The target is the bacterial arsenate-mycothiol transferase ArsC1.

Target sequence: MTDQKPSVLFVCVHNAGRSQMAAGYLRDRAGDRIEVRSAGSMPADQINPVAVEAMREEGIDITAEQPKVLTTEAVQDSDVVITMGCGDSCPFFPGKRYEDWKLEDPAGQGIEAVRPIRDEIRSRIEALIEELLPPATPQQRDERQPSVLFVCKKNGGKSQMAAALMRKLAGDAVQAHSAGTAPGSALNALSAASVAEVGASLDGEHPKPIDPGLLLSVDRVVVVGEEAVVEPVPGMAGVLETWVIDEPSTRGIEGEERMRLIRDEIFGKVRELATELASED

Starting minibinder sequence: SITVLSIRRHFENEYIKIRAQAKRYPGKYKDHIEDIELALRNLKKLRRQVKEMDDPDKEEMFEVIKEYTKRFKKLKRKYERKYREQLAAQ

The predicted pose of the binder on its target:
Amino acid sequence: MTDQKPSVLFVCVHNAGRSQMAAGYLRDRAGDRIEVRSAGSMPADQINPVAVEAMREEGIDITAEQPKVLTTEAVQDSDVVITMGCGDSCPFFPGKRYEDWKLEDPAGQGIEAVRPIRDEIRSRIEALIEELLPPATPQQRDERQPSVLFVCKKNGGKSQMAAALMRKLAGDAVQAHSAGTAPGSALNALSAASVAEVGASLDGEHPKPIDPGLLLSVDRVVVVGEEAVVEPVPGMAGVLETWVIDEPSTRGIEGEERMRLIRDEIFGKVRELATELASED
Amino acid sequence: SITVLSIRRHFENEYIKIRAQAKRYPGKYKDHIEDIELALRNLKKLRRQVKEMDDPDKEEMFEVIKEYTKRFKKLKRKYERKYREQLAAQ
């Protein structure tokens, strides 16, 4: 269960201002759905009191935290690593999402100078949450933001994995949805665990039927596997296609290994689709 | 872990993501260039880390790093041109 939450590490030099404010906002907004960490390359003795006050103005208490040293393990254990003025000190490991936020250093600054830094952090945190935990609400077609509906039978596994992997890969450049032709009652736990291993998440998702409006409006409808059938509907805006996905259990491969093989094949097809959708005219 | 495959997968995914974001936000080439610069800094950092490794695939790792460095530098030049065109049209 805990392995299914996306994890975010914020790193600055002192772990007393920028990274503590960012962690505070993310924890306040999404701490039940995102594992939040912070560290510093040269941690201070205490949190910056002006940062504490700036966050208190927003109703967020960061005083329970302590500045702490960045470790290799903290980076290795995190899905998203966000640096704030200490990038060379942070080791690189393939497979993690790295961001560098160019923020003014609040150290030695009064509250009036810190407020804009806090406000920029809030804006970036709100965008990050939307990328990591997108809403399931149908949206209008936007030609600059291509949209995809992934469909399987129960919407607990393959289509959920495809949508989560697309969201991880493309962020808000692609609007990814999923549905089932005969939705089940719960997400497949192995499916959720398998995408979490590669930094994607099914948190906040649930099995759901095909929304007829979404079916008509998305740029692509992708049936993931042959178990579900979606008939073309007159007036559909986009293309309907089916992905044939191997079933490793026919060779006696079960459990986590089976799901990882299925995930990896789906991710390969998601990369191909994302490349096609990103093509220039 | 650091392997030839994991290096290739990471930077292929970053390359795809940057292009998808640029199509979504064609007016934000300065931001897209910054994302490419981060990828290039990470390739440079990774090269230093690989240099310190005792791994039989070390040479192949350097080749993959070189391949993606070239690809990201080419993409950066493309987006720098688009950014200049955008500024000139204002």
């Amino acid at each position: 269960m805990t392995d299914q939450k996306p994890s975010v590490l914020f790193v600055c030099v002192h772990n007393a201002g920028r990274s503590q404010m960012a962690a505070g906002y993310l924890r306040d907004r999404a701490g039940d759905r995102i594992e939040v960490r912070s560290a510093g390359s040269m941690p201070a003795d205490q949190i910056n009191p002006v940062a504490v006050e700036a966050m208190r103005e927003e109703g967020i208490d960061i005083t329970a935290e302590q500045p702490k040293v960045l470790t290799t393990e903290a980076v290795q254990d995190s899905d998203v690593v966000i640096t704030m003025g200490c990038g060379d000190s942070c080791p690189f490991f393939p497979g993690k999402r790295y961001e560098d936020w160019k923020l003014e250093d609040p150290a030695g600054q009064g509250i009036e100078a810190v407020r804009p830094i806090r406000d920029e952090i809030r804006s970036r945190i709100e965008a990050l949450i939307e990328e990591l935990l997108p809403p399931a609400t149908p949206q209008q077609r936007d030609e600059r933001q291509p949209s995809v509906l992934f469909v399987c039978k129960k919407n607990g596994g393959k289509s959920q994995m495809a949508a989560a992997l697309m969201r991880k890969l493309a962020g808000d450049a692609v609007q990814a949805h999923s549905a089932g032709t005969a939705p089940g009652s719960a997400l497949n736990a192995l499916s959720a665990a398998s995408v979490a291993e590669v930094g994607a998440s099914l948190d906040g998702e649930h099995p759901k039927p095909i929304d007829p409006g979404l079916l008509l409006s998305v740029d692509r409808v992708v049936v993931v596997g042959e178990e579900a059938v979606v008939e073309p509907v007159p007036g559909m805006a986009g293309v309907l296609e089916t992905w044939v996905i191997d079933e490793p259990s026919t060779r006696g491969i079960e459990g986590e290994e089976r799901m990882r093989l299925i995930r990896d094949e789906i991710f390969g097809k998601v990369r191909e689709l994302a490349t096609e959708l990103a093509s220039e005219d | 872990s650091i392997t030839v495959l994991s290096i290739r997968r990471h930077f292929e995914n970053e390359y795809i993501k940057i292009r998808a974001q640029a199509k979504r936000y064609p007016g934000k080439y300065k931001d897209h260039i910054e994302d490419i610069e981060l990828a290039l800094r990470n390739l440079k950092k990774l090269r230093r880390q690989v240099k310190e490794m005792d791994d039989p695939d070390k040479e192949e790792m350097f080749e993959v790093i070189k391949e993606y460095t070239k690809r990201f530098k080419k993409l950066k030049r493309k987006y720098e041109r688009k950014y200049r065109e955008q500024l000139a049209a204002q």

All structures and binding effects described here are computed predictions, and none has been measured.

## Mutant 1: positions 23 and 49

Replacing K with Y at binder position 23 and Q with M at position 49 is computed to be strongly unfavorable. In the starting design, binder K23 in helix 1 hydrogen-bonds to the backbone of target L277 and S279, and binder Q49 in helix 2 to that of target F92. The mutant cannot be placed reliably on the target, so its contacts are unknown and neither replacement can be singled out. The starting design remains the template, the design on which the next mutant is built.

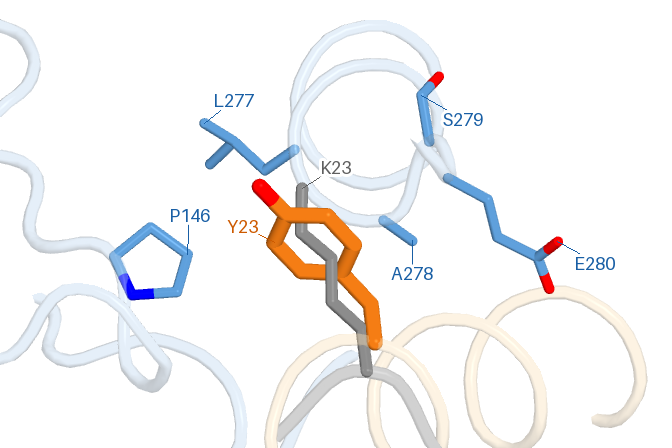
K to Y at position 23, overlaid on the template's pose, with the old side chain gray, the new one orange and target P146 and L277 to E280 blue. Only one of the repeated predictions is pictured each time, with dashes for its possible hydrogen bonds; the discussion ignores those that don't recur across predictions.

## Mutant 2: position 20

With A to L at position 20, predicted affinity is higher. The alanine, in helix 1, only grazes target A173 and A278, whereas leucine rests against target A170, V174, L277 and A278. The longer side chain probably fills a hydrophobic hollow that a methyl group leaves mostly empty. Nearby, binder R19 gains contact with target A278. This mutant becomes the template.

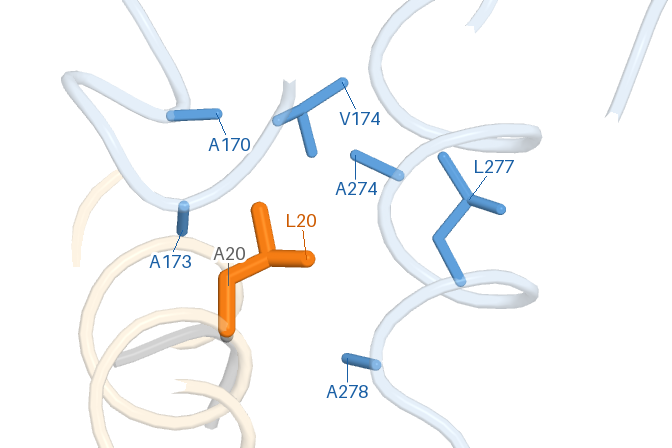
A to L at position 20, with target A170, V174, L277 and A278.

## Mutant 3: positions 24, 41 and 78

This mutant combines R to S at position 24, R to E at position 41 and K to Q at position 78, and scores below the template. Each binder helix gives up a salt bridge: R24 with target D142, R41 with target D100 and K78 with target E280. The serine hydrogen-bonds to the backbone of target A173, while the other new residues find no lasting partner. Lost charge pairing, or an acid placed near target D100, may contribute, but the effects cannot be separated. The template is kept.

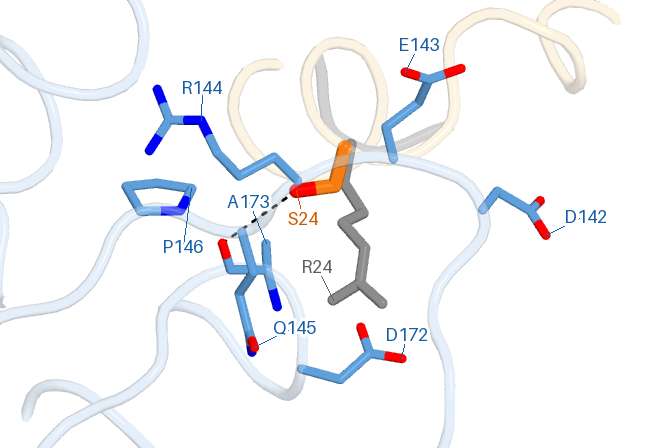
R to S at position 24, with target D142, Q145, D172 and A173.

## Mutant 4: positions 24 and 82

R to E at position 24 with K to T at position 82 leaves predicted affinity about the same. Binder E24 still lies against target Q145 and A173 but lacks the arginine's salt bridge to target D142. In helix 3, the threonine drops a salt bridge to target E280. Neither pairing seems essential, although new hydrogen bonds from binder R19 to target S279 and from binder K23 to the backbone of target E280 may compensate. The replacements are not adopted.

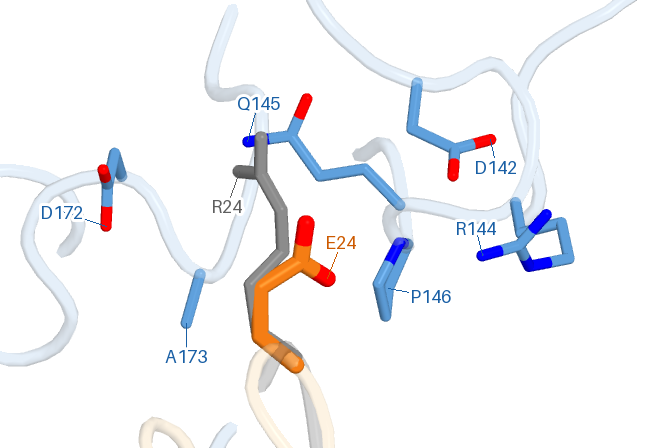
R to E at position 24, with target D142, Q145 and A173.

## Mutant 5: position 20

L to I at position 20 is computed to be unfavorable. Isoleucine keeps target A170, V174 and A278 and adds A173 and A274, but no longer reaches L277. Binder K78 also loses its salt bridge to target E280. Since both side chains are hydrophobic and equal in size, shape is the likely cause: branching next to the backbone appears to suit this hollow less well. Leucine stays.

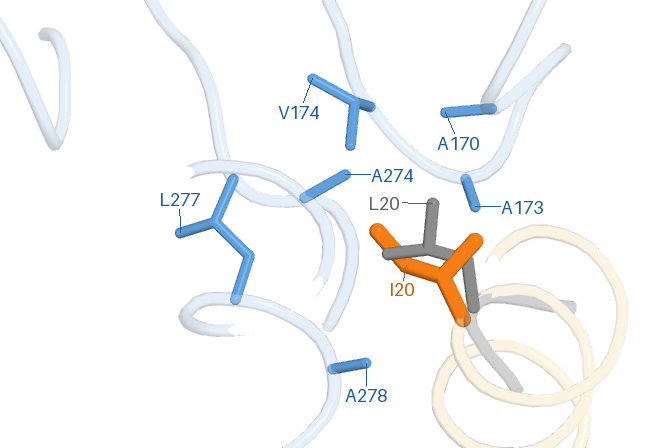
L to I at position 20, with target A170, A173, V174, A274, L277 and A278.

## Mutant 6: positions 17, 45 and 48

The mutant with K to N at position 17, K to R at position 45 and R to A at position 48 scores about level with the template. The asparagine removes a positive charge near target R97 and hydrogen-bonds to the backbone of target L169. In helix 2, binder R45 keeps the lysine's bond to the backbone of target C90 but loses its contacts with target G87, P91 and F92, and binder A48 gives up a salt bridge to target D88. Gains and losses may cancel, or each may be small. The template is unchanged.

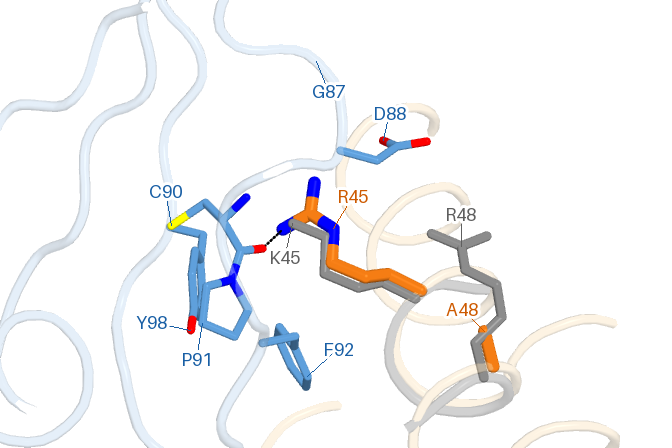
K to R at position 45 and R to A at position 48, with target G87, D88, C90, P91 and F92.

## Mutant 7: positions 35 and 41

D to K at position 35 together with R to A at position 41 is computed to be favorable. Both lie in helix 2. Binder D35 has no stable partner, and the new lysine only brushes target E99, while the alanine loses the arginine's salt bridge to target D100. These contacts do not explain the gain, though exchanging an acid for a base near an acidic target strand may help at longer range. Both replacements enter the template.

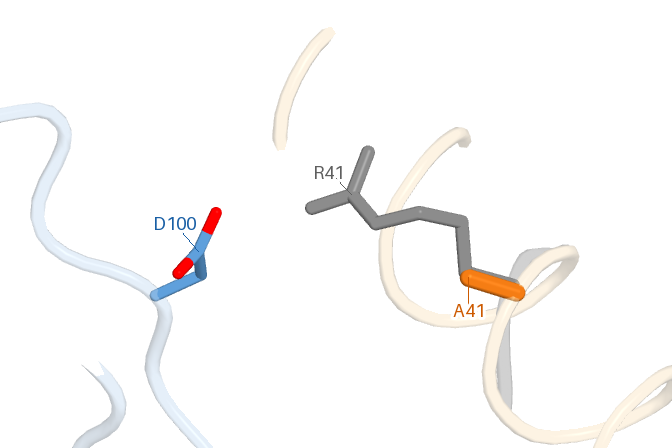
R to A at position 41, with target D100.

## Mutant 8: positions 9 and 38

With R to N at position 9 and L to Q at position 38, predicted affinity is higher. Binder R9, in helix 1, pairs with target D264 but also sits near the positive target R271. Asparagine gives up the pairing and lies against R271 without that repulsion. Binder L38 rests on target Y98, E99 and D100, whereas glutamine only skims Y98 and D100. Less repulsion, or a polar side chain beside the charged strand, could account for the result. Both replacements are carried forward.

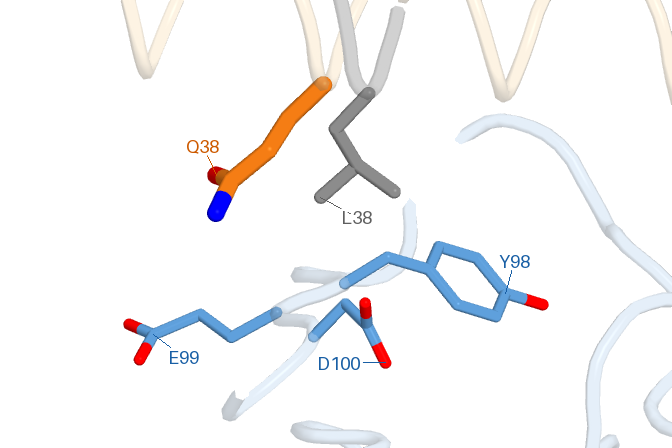
L to Q at position 38, with target Y98, E99 and D100.

## Mutant 9: position 20

L to Y at position 20 scores far below the template. Tyrosine trades the leucine's contacts with target A170, V174, L277 and A278 for contact with A173 and A274 and a hydrogen bond to the A274 backbone. Binder N9, R19 and K23 also lose contacts, which suggests that the ring is too bulky for the hollow and disturbs the seating of helix 1. The template retains leucine.

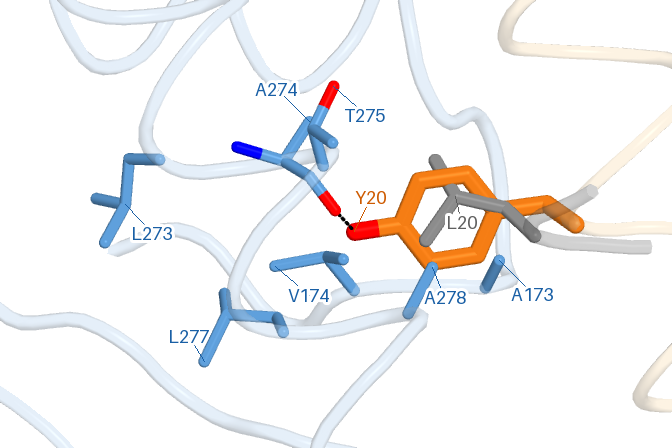
L to Y at position 20, with target A173, V174, A274, L277 and A278.

## Mutant 10: positions 20, 24 and 48

Combining L to F at position 20, R to Y at position 24 and R to H at position 48 gives much lower predicted affinity. Phenylalanine touches all of the leucine's partners plus target P146, A173 and A274, but binder I16, R19 and Q21 lose contacts, so a ring may again be crowding the helix. Binder Y24 hydrogen-bonds to the backbone of target L277, and the arginines' salt bridges to target D142 and D88 are gone. Any of the replacements may share in the loss, and none is kept.

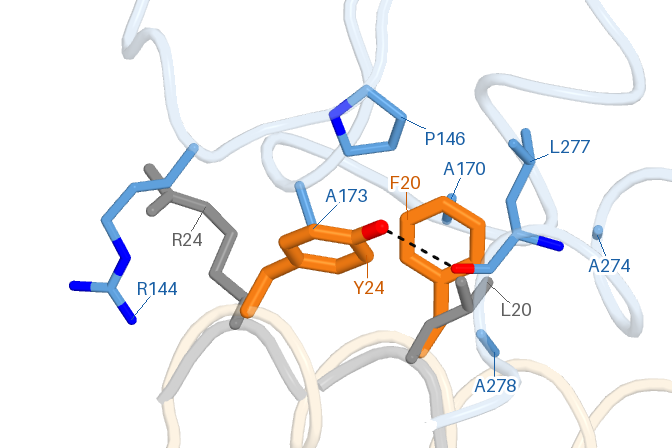
L to F at position 20 and R to Y at position 24, with target R144, P146, A170, A173, L277 and A278.

## Mutant 11: positions 11, 20 and 25

The set of F to D at position 11, L to G at position 20 and Y to A at position 25 is computed to be highly unfavorable. In the template, binder F11 lies against target F92, binder L20 fills the hollow, and the binder's loop residue Y25 hydrogen-bonds to target D172. No dependable bound arrangement emerges for the mutant. Stripping away so much nonpolar surface is a plausible cause, and glycine may also weaken helix 1. The template stands.

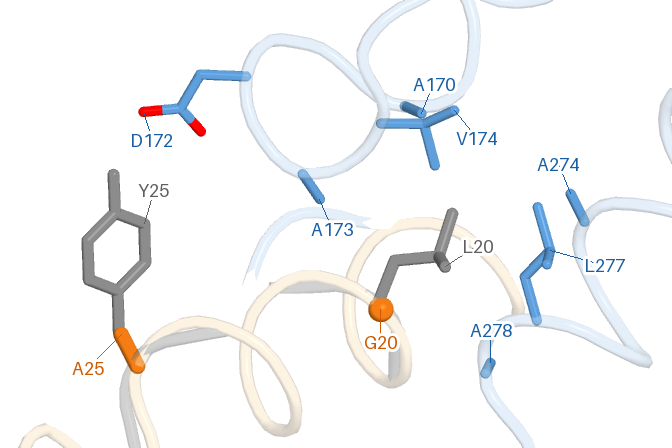
L to G at position 20 and Y to A at position 25, overlaid on the template's pose, with target A170, D172, V174 and L277.

## Mutant 12: positions 11 and 42

With F to A at position 11 and N to M at position 42, the mutant scores below the template. Both original residues touch target F92, one from helix 1 and one from helix 2. Methionine keeps that contact and adds target Y98, but alanine no longer engages the target. The lost aromatic contact probably outweighs anything methionine offers, although neither replacement is tested alone. Both are set aside.

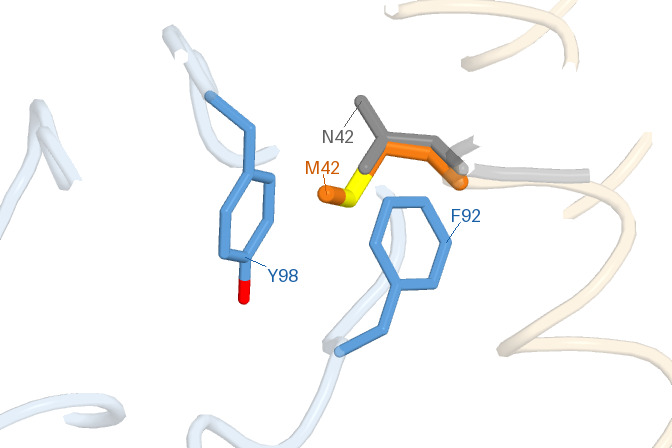
N to M at position 42, with target F92 and Y98.

## Mutant 13: positions 2, 13 and 21

I to V at position 2, N to D at position 13 and Q to F at position 21 together score above the template. Near the binder's N terminus, valine settles against target P94, which isoleucine only grazes. Binder D13 stays against target L169 and turns a hydrogen bond with target R271 into a salt bridge. Binder F21 exchanges hydrogen bonds with target D172 and the A170 backbone for nonpolar contact with A173.

Elsewhere, binder K35 gains a salt bridge to target E131, and binder N42 a hydrogen bond to the backbone of target Y98. Charge pairing and nonpolar burial may both help, in unknown shares. This mutant becomes the template.

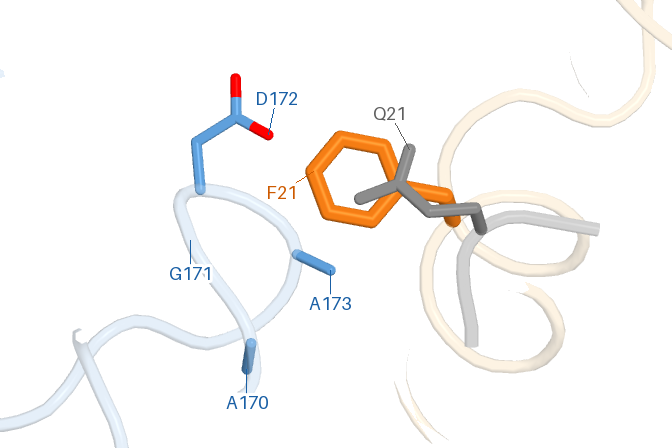
Q to F at position 21, with target A170, G171, D172 and A173.

## Mutant 14: position 49

For Q to I at position 49, predicted affinity is lower. Binder Q49 both lies against target F92 and hydrogen-bonds to its backbone. The isoleucine side chain cannot form that bond and hardly reaches F92, which likely explains the drop. Neighboring binder R48 also loses packing against target D88. Glutamine is retained.

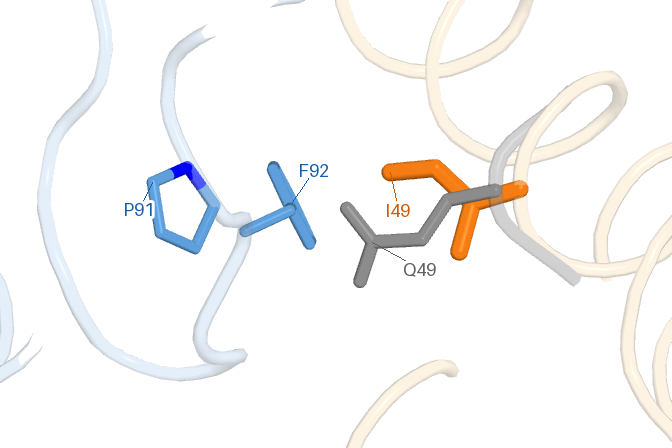
Q to I at position 49, with target P91 and F92.

## The resulting design

The best design is mutant 13, with predicted affinity far higher than the start and a confidently modelled interface. It differs from the starting binder by V2, N9, D13, L20, F21, K35, Q38 and A41.

Final sequence: SVTVLSIRNHFEDEYIKIRLFAKRYPGKYKDHIEKIEQALANLKKLRRQVKEMDDPDKEEMFEVIKEYTKRFKKLKRKYERKYREQLAAQ

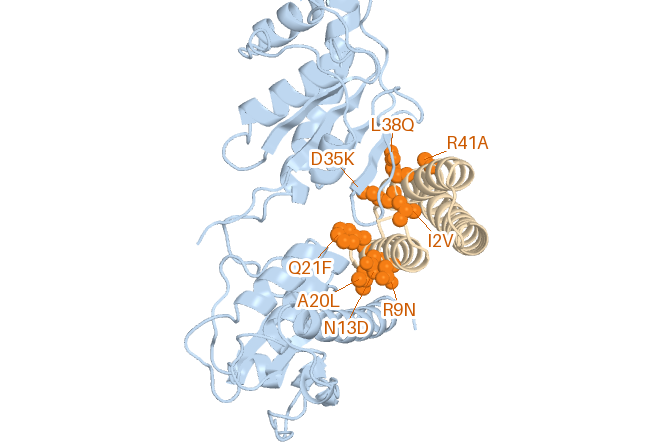
The whole final complex, with the target pale blue, the binder pale orange and the side chains that differ from the start as orange spheres.

## What the target wants from a binder

The predictions favor two nonpolar anchors. One is leucine at binder position 20, set among target A170, V174, L277 and A278. Alanine and isoleucine score below it and tyrosine far below, while phenylalanine and glycine appear only in strongly unfavorable combinations. The other surrounds target F92 and P94, covered by binder V2, H10, F11, N42 and L46. Here the predictions support keeping the aromatic ring at position 11 and a glutamine at position 49 that can hydrogen-bond to the target backbone.

Around these anchors, the favored designs complement local charge, with neutral N9 and acidic D13 facing target R271, and K35 and polar Q38 near target E99 and D100. Each of these arrives alongside other replacements, so its own share is uncertain. Binder K23, which bonds to the backbone of target L277 and S279, is prudent to keep, whereas the salt bridges from binder positions 24, 41, 48 and 82 appear dispensable in some combinations. The predictions argue chiefly against overfilling or emptying the hollow at position 20 and against removing the binder's F11 and Q49 contacts with target F92.